# Refining a nanobody against a carboxymuconolactone decarboxylase family protein

The target was a carboxymuconolactone decarboxylase family protein from Devosiaceae.

Target sequence: MTQRMQNPAFAIANVGPALISLGQALGAARTGNIQPKLVLLTHVRTSQLNGCSYCVSFHSREARKAGETEDRLYAVAAFRHSSLFSPAEKVALELTEAVTVVGSGEMVSDALWAEAGRYFTQEELAALLLEIATTNLWNRLNAATRQQFHLKAAAAAA

Starting nanobody, numbered sequentially along the chain: EVQLVESGGGLVQPGGSLRLSCTASGMTGFLLSMGWYRQAPGNQRELAATISVLGFTYYADSVKGRFTISRDKNTVYLQMNSLKPEDTAVYYCHLATYDEDVGEEDYWGQGTQVTVSS

A model of the two together, with the target as the first chain:
């Protein structure tokens, strides 16, 4: 199955750089309880929920670079009853599902919001929600246009 | 054609600091990451530090806490503090890009020498 077009983010002047700048700005907020490893878990889960094959491959490889294990990546889609994830990680993944899978009811329940407040400050919740929302943006652009994750040929050092 | 222009290498005493820079130009694809690999005499090229398009940074264990990578548009910087003789190597700028026709591509700079000796 071939990709349908260039990633739309790069087909319109200045849009790609703007989206990249947003991602770079979020990098400064990956502190406290919003560590890079947690963020990458939410990126992987968001990408699975949106059916973005490129994104799942990309973010899983980035998670491995950040010290994530294969066993946790295999289990993240079924995180709720897994002993491999902390309570804080499970809440972040619950928020990921709530924000990503849009239904007819309220996106984030009062109960989930209260539970999230036990593990994250308001500033940390803002960072987490922005990470999830921006990953949804990239997921949908990539999935809609069938972007392919290519395994690169071995790079030769000159 | 893609070009990577490196600068900032040199000779420094142990405990000293250097700042490397590398500017990428001529890209037809989308930038995915930039970084620095190093190669000491008799060794294979190894990662020192990289920064992704989304701002995630990665460091070799041997340089954590002493090196800091940052990026401004198409220029990547490596601030190297508390330098040790073991950091002596040729440092190569690395660029990874994505192009819809060819996928991911890797590009390398010519290398800049960093020598740490008393």
């Amino acid at each position: 199955m071939t990709q349908r077009m260039q990633n739309p983010a790069f087909a319109i002047a200045n849009v790609g750089p703007a989206l990249i700048s947003l991602g770079q700005a979020l990098g400064a907020a990956r502190t406290g309880n919003i560590q890079p490893k947690l963020v990458l878990l939410t990126h992987v889960r968001t990408s699975q929920l949106n059916g973005c094959s490129y994104c799942v491959s990309f973010h899983s490889r980035e998670a491995r670079k950040a010290g994530e294990t294969e066993d946790r990546l295999y289990a993240v889609a079924a995180f709720r009853h897994s002993s491999l994830f902390s309570p804080a990680e499970k809440v972040a993944l619950e928020l990921t599902e709530a924000v990503t899978v849009v239904g007819s009811g309220e996106m984030v329940s009062d109960a989930l919001w209260a539970e999230a407040g036990r593990y994250f400050t308001q500033e940390e919740l803002a960072a987490l929600l922005l990470e999830i929302a921006t990953t949804n943006l990239w997921n949908r652009l990539n999935a809609a246009t069938r972007q392919q994750f290519h395994l690169k040929a071995a790079a030769a050092a000159a | 054609e893609v070009q990577l222009v490196e600068s900032g290498g040199g000779l420094v005493q142990p405990g000293g600091s250097l700042r490397l820079s590398c500017t990428a130009s001529g890209m037809t694809g989308f930038l995915l990451s930039m970084g620095w690999y190093r190669q000491a005499p008799g060794n294979q090229r190894e990662l020192a530090a990289t920064i992704s398009v989304l701002g995630f940074t990665y460091y070799a264990d041997s340089v954590k806490g002493r090196f800091t990578i940052s990026r401004d548009k198409n220029t990547v910087y490596l601030q190297m503090n508390s330098l040790k003789p073991e950091d002596t190597a040729v440092y190569y700028c690395h660029l990874a890009t994505y192009d819809e026709d060819v996928g991911e591509e890797d590009y390398w700079g010519q290398g800049t020498q960093v020598t740490v000796s008393s």

All structures and binding outcomes described here were computed rather than measured.

## Round 1: Y98->D

With Y98->D present, the binder's predicted hold on the target tightened. In CDR3, the tyrosine had rested against target Y54 and H150. Aspartate instead hydrogen-bonded to H150, while binder E104 gained a hydrogen bond to the backbone of target K152. A compact polar group apparently suited this spot better than a ring. The edit entered the running best.

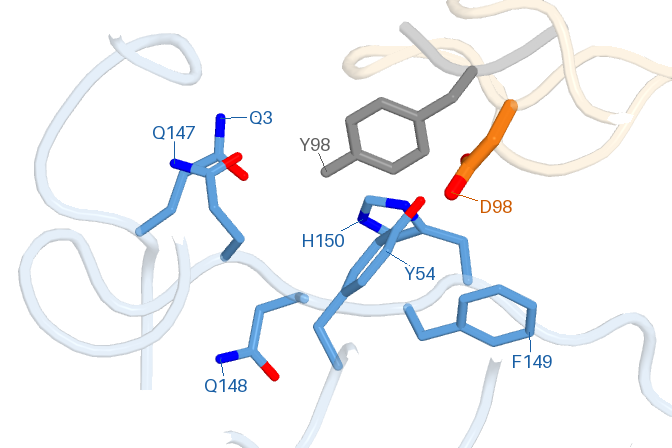
Y98->D beside target Y54, F149 and H150, with the old side chain gray, the new one orange and target residues blue. These views use one predicted model apiece and draw its polar contacts as dashes; the text goes by what most predictions agree on, which may be fewer bonds.

## Round 2: S52->P, F56->P, D106->L

Together, S52->P, F56->P and D106->L made predicted binding weaker. In CDR2, P52 traded a backbone hydrogen bond to target Q24 for contact with E62, and P56 kept target P36, V39 and L40 but lost R30 and H43. In CDR3, L106 gave up a salt bridge to target K152. The pose shifted and further CDR2 hydrogen bonds disappeared, possibly because proline restricts the backbone. The set was discarded.

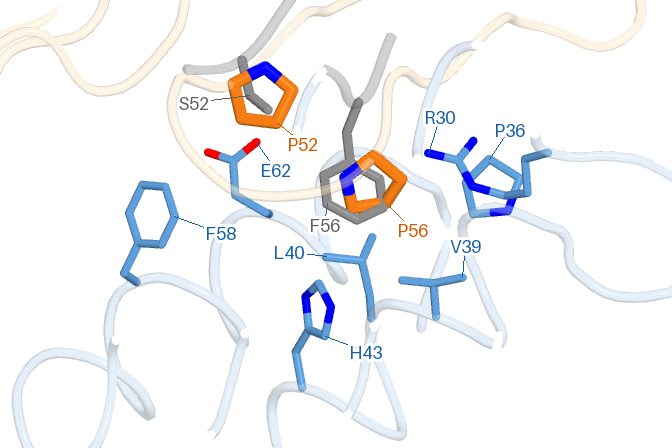
F56->P and S52->P near target P36, V39, L40, H43 and E62.

## Round 3: D98->Q

In a word, the prediction for D98->Q was neutral. The longer glutamine lay against target Y54, F149 and H150 and hydrogen-bonded to the H150 backbone. Binder S52 and V53, however, lost their backbone hydrogen bonds to target Q24, perhaps cancelling the gain. The running best kept D98.

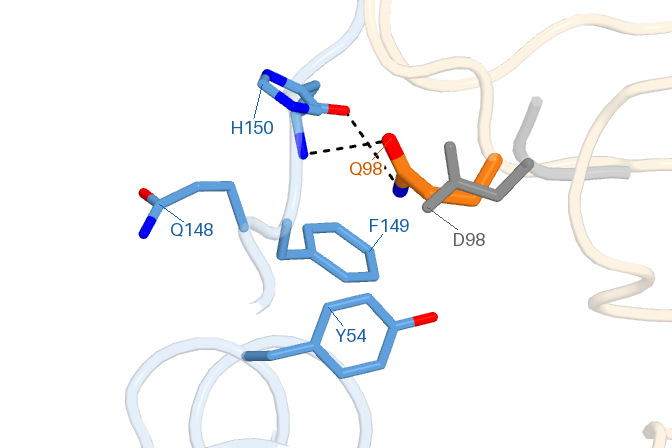
D98->Q beside target Y54, F149 and H150.

## Round 4: G55->F

Carrying G55->F, the binder was predicted to attach more firmly. This CDR2 glycine had only grazed the target, whereas phenylalanine settled against the helix bearing I20, G23 and Q24. Target G23, having no side chain, probably left room for a flat ring. The gain came despite binder S52 and V53 losing their bonds to Q24, and F55 was retained.

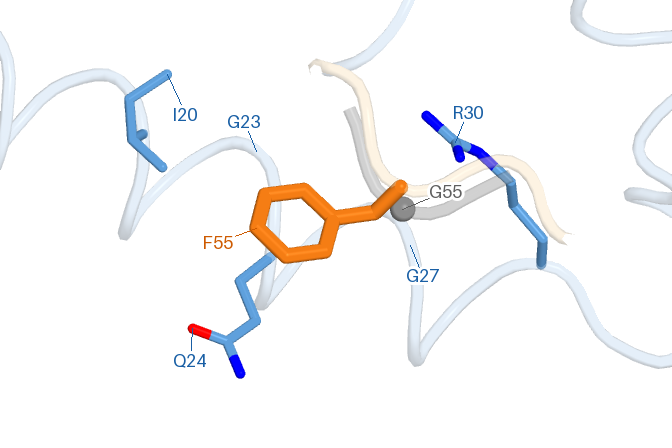
G55->F beside target I20, G23 and Q24.

## Round 5: V53->F, Y58->W, H94->N, D106->V

With V53->F, Y58->W, H94->N and D106->V in place, the modelled hold stayed about the same. Binder F53 moved from target F58 to the hydrophobic F10, I20 and W138. Binder W58 lost the tyrosine's hydrogen bonds to target E62 and touched only K65, while V106 lost the K152 salt bridge. Position 94 had no lasting contact either way. New packing may have offset the polar losses, and none of the edits was kept.

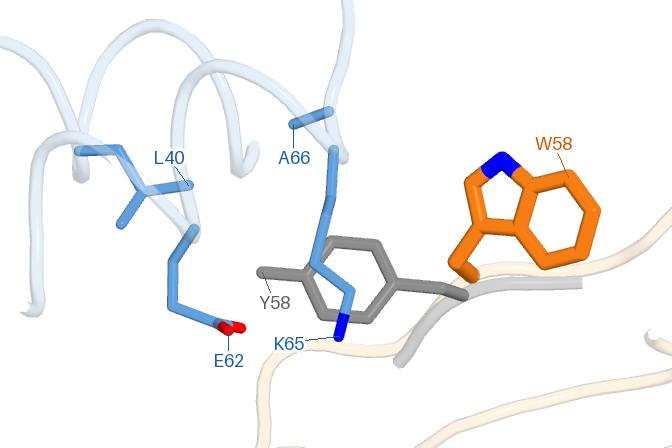
Y58->W near target E62, K65 and A66.

## Round 6: F55->I

F55->I made predicted binding far weaker. Phenylalanine had covered target I20, G23 and Q24, but with isoleucine no reliable pose emerged, leaving no contacts to compare. Hydrophobicity alone seemed insufficient, and branching next to the backbone may have fitted poorly where both glycine and phenylalanine were accepted. F55 stayed.

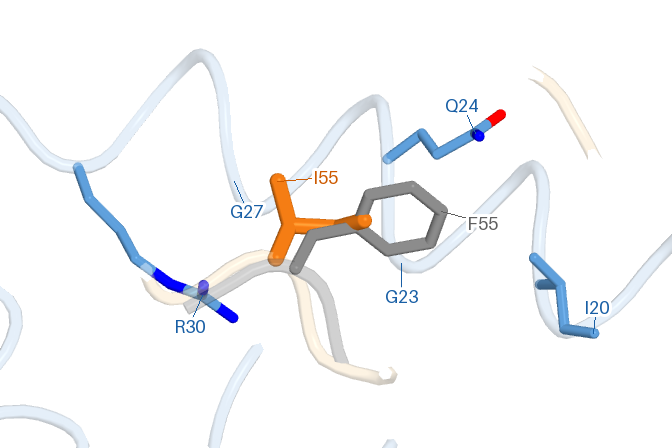
F55->I near target I20, G23 and Q24.

## Round 7: F56->W

The computed verdict on F56->W was much worse. Tryptophan still met target R30, P36, V39 and L40 but no longer H43, and binder E104 lost its bond to the K152 backbone. The larger ring perhaps could not seat as deeply in this mostly hydrophobic pocket. The edit was rejected.

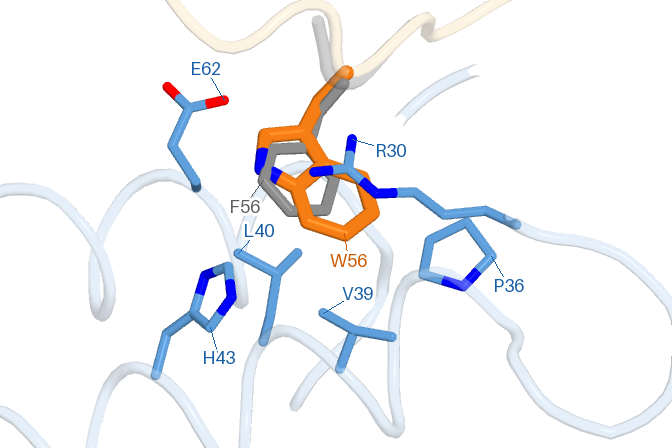
F56->W among target R30, P36, V39, L40 and H43.

## Round 8: F56->L

Carrying F56->L, the binder was expected to attach far less firmly. Leucine likewise kept the pocket's other contacts but missed target H43, and binder Y58 lost its grip on target E62. Since larger and smaller replacements had both lost H43, the pocket appeared to select for phenylalanine's shape. F56 remained.

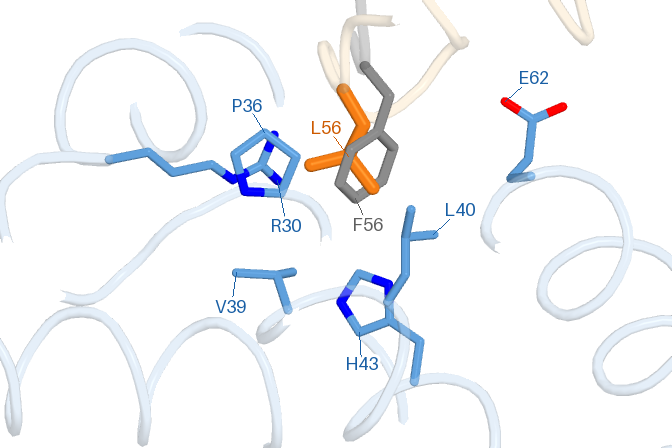
F56->L among target R30, V39, L40, H43 and E62.

## Round 9: F56->I, E104->D, D106->W

Once F56->I, E104->D and D106->W were introduced, the predicted hold loosened greatly. The original residues had filled the pocket at target H43 and made polar contacts with K152, but the variant could not be placed with confidence. Removing F56 was a plausible cause, although the edits were not separated. All were dropped.

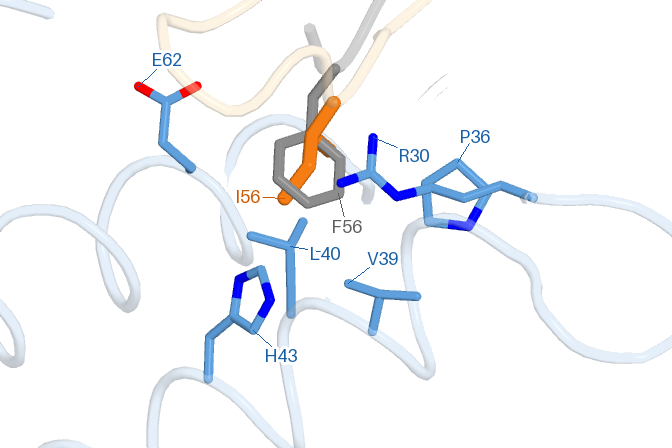
F56->I near target P36, V39, L40 and H43.

## Round 10: S33->E, L54->F, A96->L

S33->E, L54->F and A96->L jointly made modelled binding stronger. In CDR1, E33 formed a salt bridge with target K65 where serine had made no stable contact. Binder F54 preserved a backbone hydrogen bond to target R30 and added packing against F58, H59 and W138, while L96 merely brushed R61. Charge pairing and aromatic packing plausibly outweighed the loss of binder Y58's bonds to target E62. All three joined the running best.

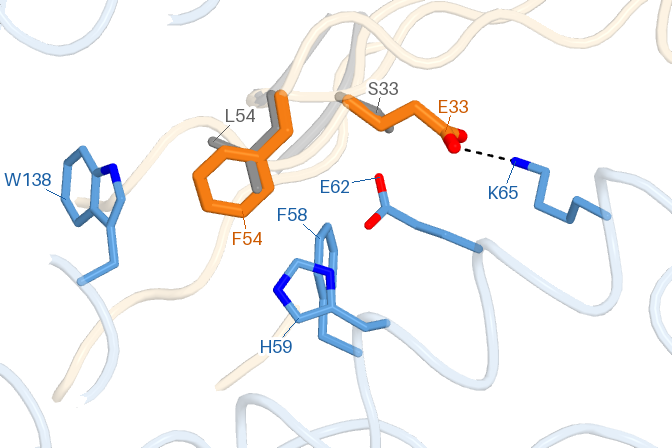
L54->F and S33->E near target F58, H59, K65 and W138.

## Round 11: E104->I

Summed up, E104->I was predicted to be about neutral. This CDR3 glutamate had formed a salt bridge with target R61 and engaged the loop from H150 to K152. Isoleucine packed against target F149 instead, and binder D106 lost its K152 salt bridge. The contacts did not explain why so much loss cost so little. E104 stayed.

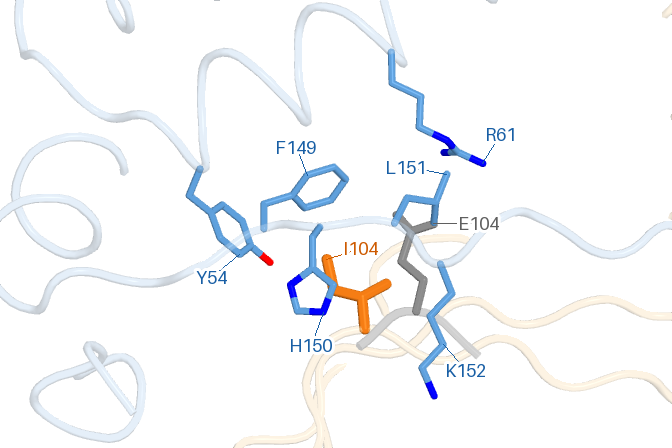
E104->I beside target R61, F149, H150 and K152.

## Round 12: F54->V, G103->L, E104->Y

Bearing F54->V, G103->L and E104->Y, the binder was predicted to attach much less firmly. V54 kept the backbone bond to target R30 but no longer reached F58, H59 or W138. Binder L103, like glycine, scarcely met target H150, and Y104 leaned on H150 and L151 without glutamate's polar bonds. Vacating the aromatic site was a likely contributor, though it was not tested alone. The set was discarded.

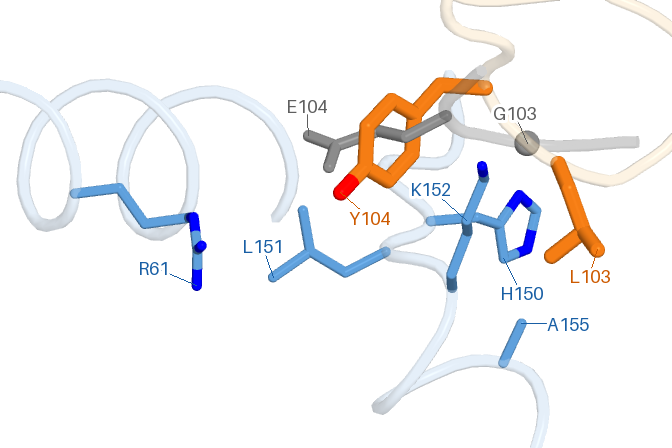
E104->Y and G103->L near target R61, H150, L151 and K152.

## Round 13: F30->Y

With F30->Y present, the computed hold was essentially unchanged. The CDR1 tyrosine kept contact with target F10 and added N7 and F149, while binder E100 lost a hydrogen bond to target Q3. The added hydroxyl found no bonding partner on the target, which may explain the lack of benefit. The edit was not kept.

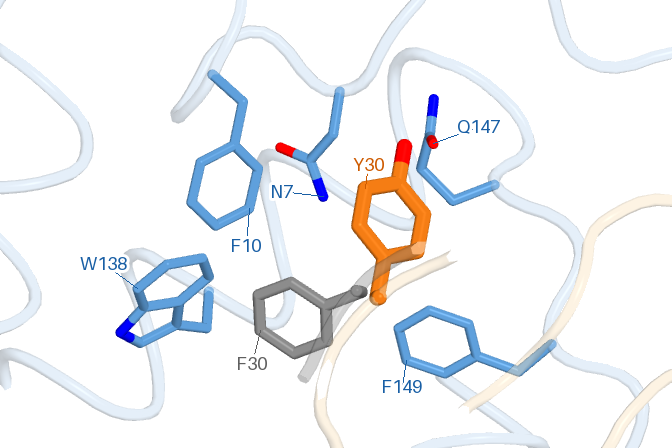
F30->Y beside target N7, F10 and F149.

## Round 14: F30->I, E104->I

The pair F30->I and E104->I made predicted binding stronger. I30 lay against target N7 and F10, and I104 exchanged its predecessor's polar bonds for packing on F149 and H150. Target R61, released by E104, now paired with binder E33. Because E104->I alone had been neutral, I30 appeared to contribute, at least in this combination. Both edits were carried forward.

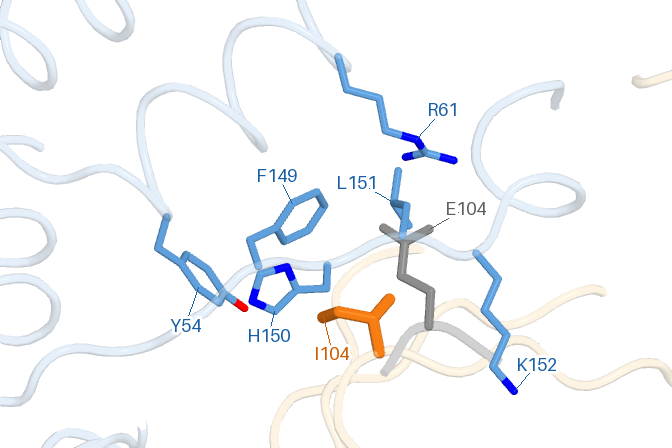
E104->I near target R61, F149 and H150.

## Round 15: D98->N

The prediction for D98->N came down to two words: far worse. In the running best, aspartate now touched and hydrogen-bonded to target Y54, whereas asparagine only skimmed Y54 and Q148. Binder L96 also lost contact with target L151. Charge alone was an incomplete explanation, since neutral glutamine had been tolerated earlier. Perhaps glutamine's extra reach secured a hydrogen bond that asparagine could not. D98 was retained.

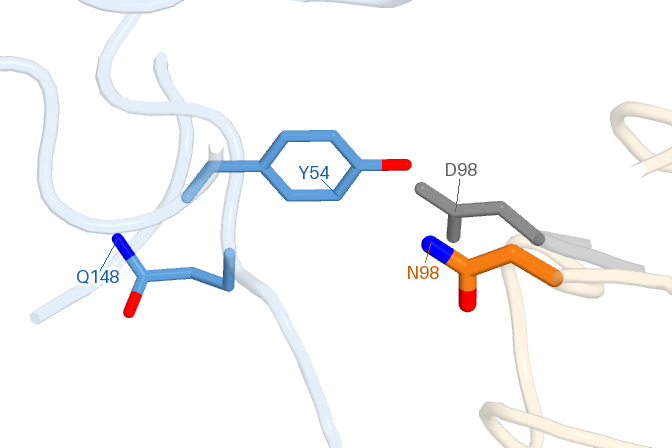
D98->N beside target Y54 and Q148.

## Round 16: S52->T

Carrying S52->T, the binder was expected to attach about as firmly. Threonine preserved the hydrogen bond that serine now made to target E62 and added contact with target F58. Its extra methyl group seemed to fit without offering much. The running best was unchanged.

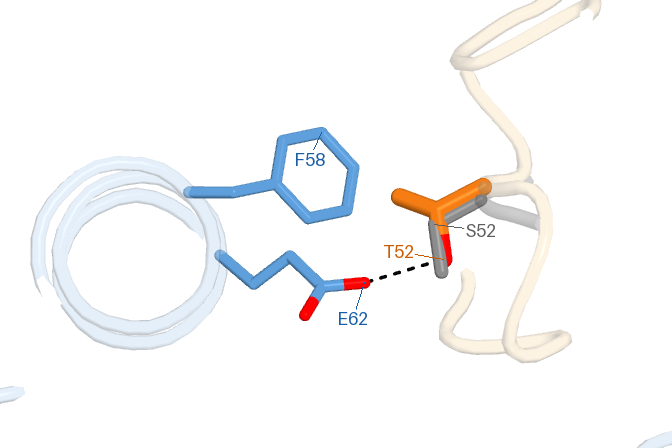
S52->T beside target F58 and E62.

## Round 17: S52->T, Y58->F, G103->L, E105->Q

With S52->T, Y58->F, G103->L and E105->Q combined, the predicted hold tightened. T52 behaved as before, and binder F58 spread from target K65 onto E62 and A66. In CDR3, L103 gained packing against target H150 and K152, Q105 replaced a K152 salt bridge with a hydrogen bond, and I104 gained a backbone bond to H150. Closer packing at both sites probably helped, though no single edit could be credited. All four entered the running best.

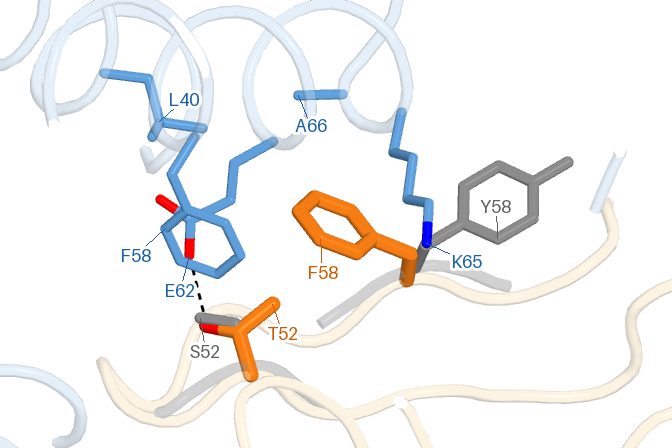
Y58->F and S52->T near target F58, E62, K65 and A66.

## Round 18: F54->I, F55->Q, F58->T, I104->N

Together, F54->I, F55->Q, F58->T and I104->N made modelled binding far weaker. I54 kept only target W138, and T58 lost target E62. Q55 and N104 preserved much of the earlier contact, but with polar side chains, and N104 lost the backbone bond to target K152. Binder T52 also lost its bond to target E62, whose negative charge now lay close to binder E33. Reduced hydrophobic burial and charge repulsion may both have contributed. The set was rejected.

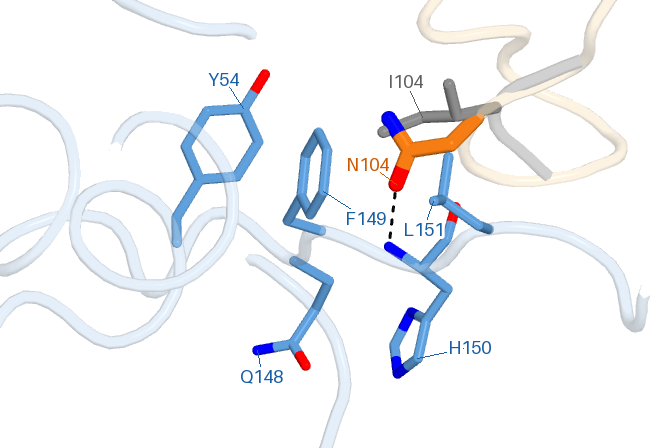
I104->N beside target F149, H150 and L151.

## What the predictions favored

The best design overall came from round 17. It was predicted to bind far better than the starting nanobody, with a confidently modelled interface.

Final sequence: EVQLVESGGGLVQPGGSLRLSCTASGMTGILLEMGWYRQAPGNQRELAATITVFFFTFYADSVKGRFTISRDKNTVYLQMNSLKPEDTAVYYCHLLTDDEDVLIQDYWGQGTQVTVSS

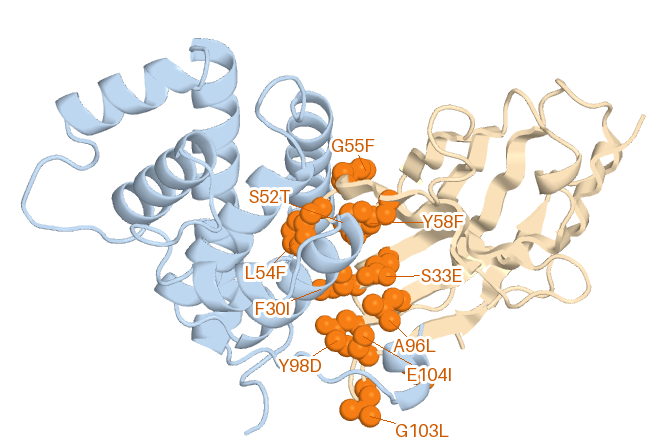
The final complex, with the target pale blue, the binder pale orange and side chains that differ from the start as orange spheres.

The predictions favored a run of phenylalanines in the binder's CDR2: F54 against target F58, H59 and W138, F55 against the helix at I20 and Q24, and F56 in the pocket reaching H43. Single edits supported F55 and F56 directly, whereas F54 was judged only in combinations. Nearby, the best design placed binder F58 over target E62, K65 and A66, with serine or threonine at 52 able to hydrogen-bond to E62.

In CDR1, the favored combinations put isoleucine at 30 against target F10, and glutamate at 33 against R61 and K65. In CDR3, they paired D98 with target Y54 and laid hydrophobic L96, L103 and I104 along the loop from F149 to K152, supported by backbone hydrogen bonds. Salt bridges to target K152 appeared dispensable.

The predictions argued against replacing binder F56, putting isoleucine at 55 or asparagine at 98 and, less certainly, introducing prolines into CDR2 or branched aliphatic residues at 54.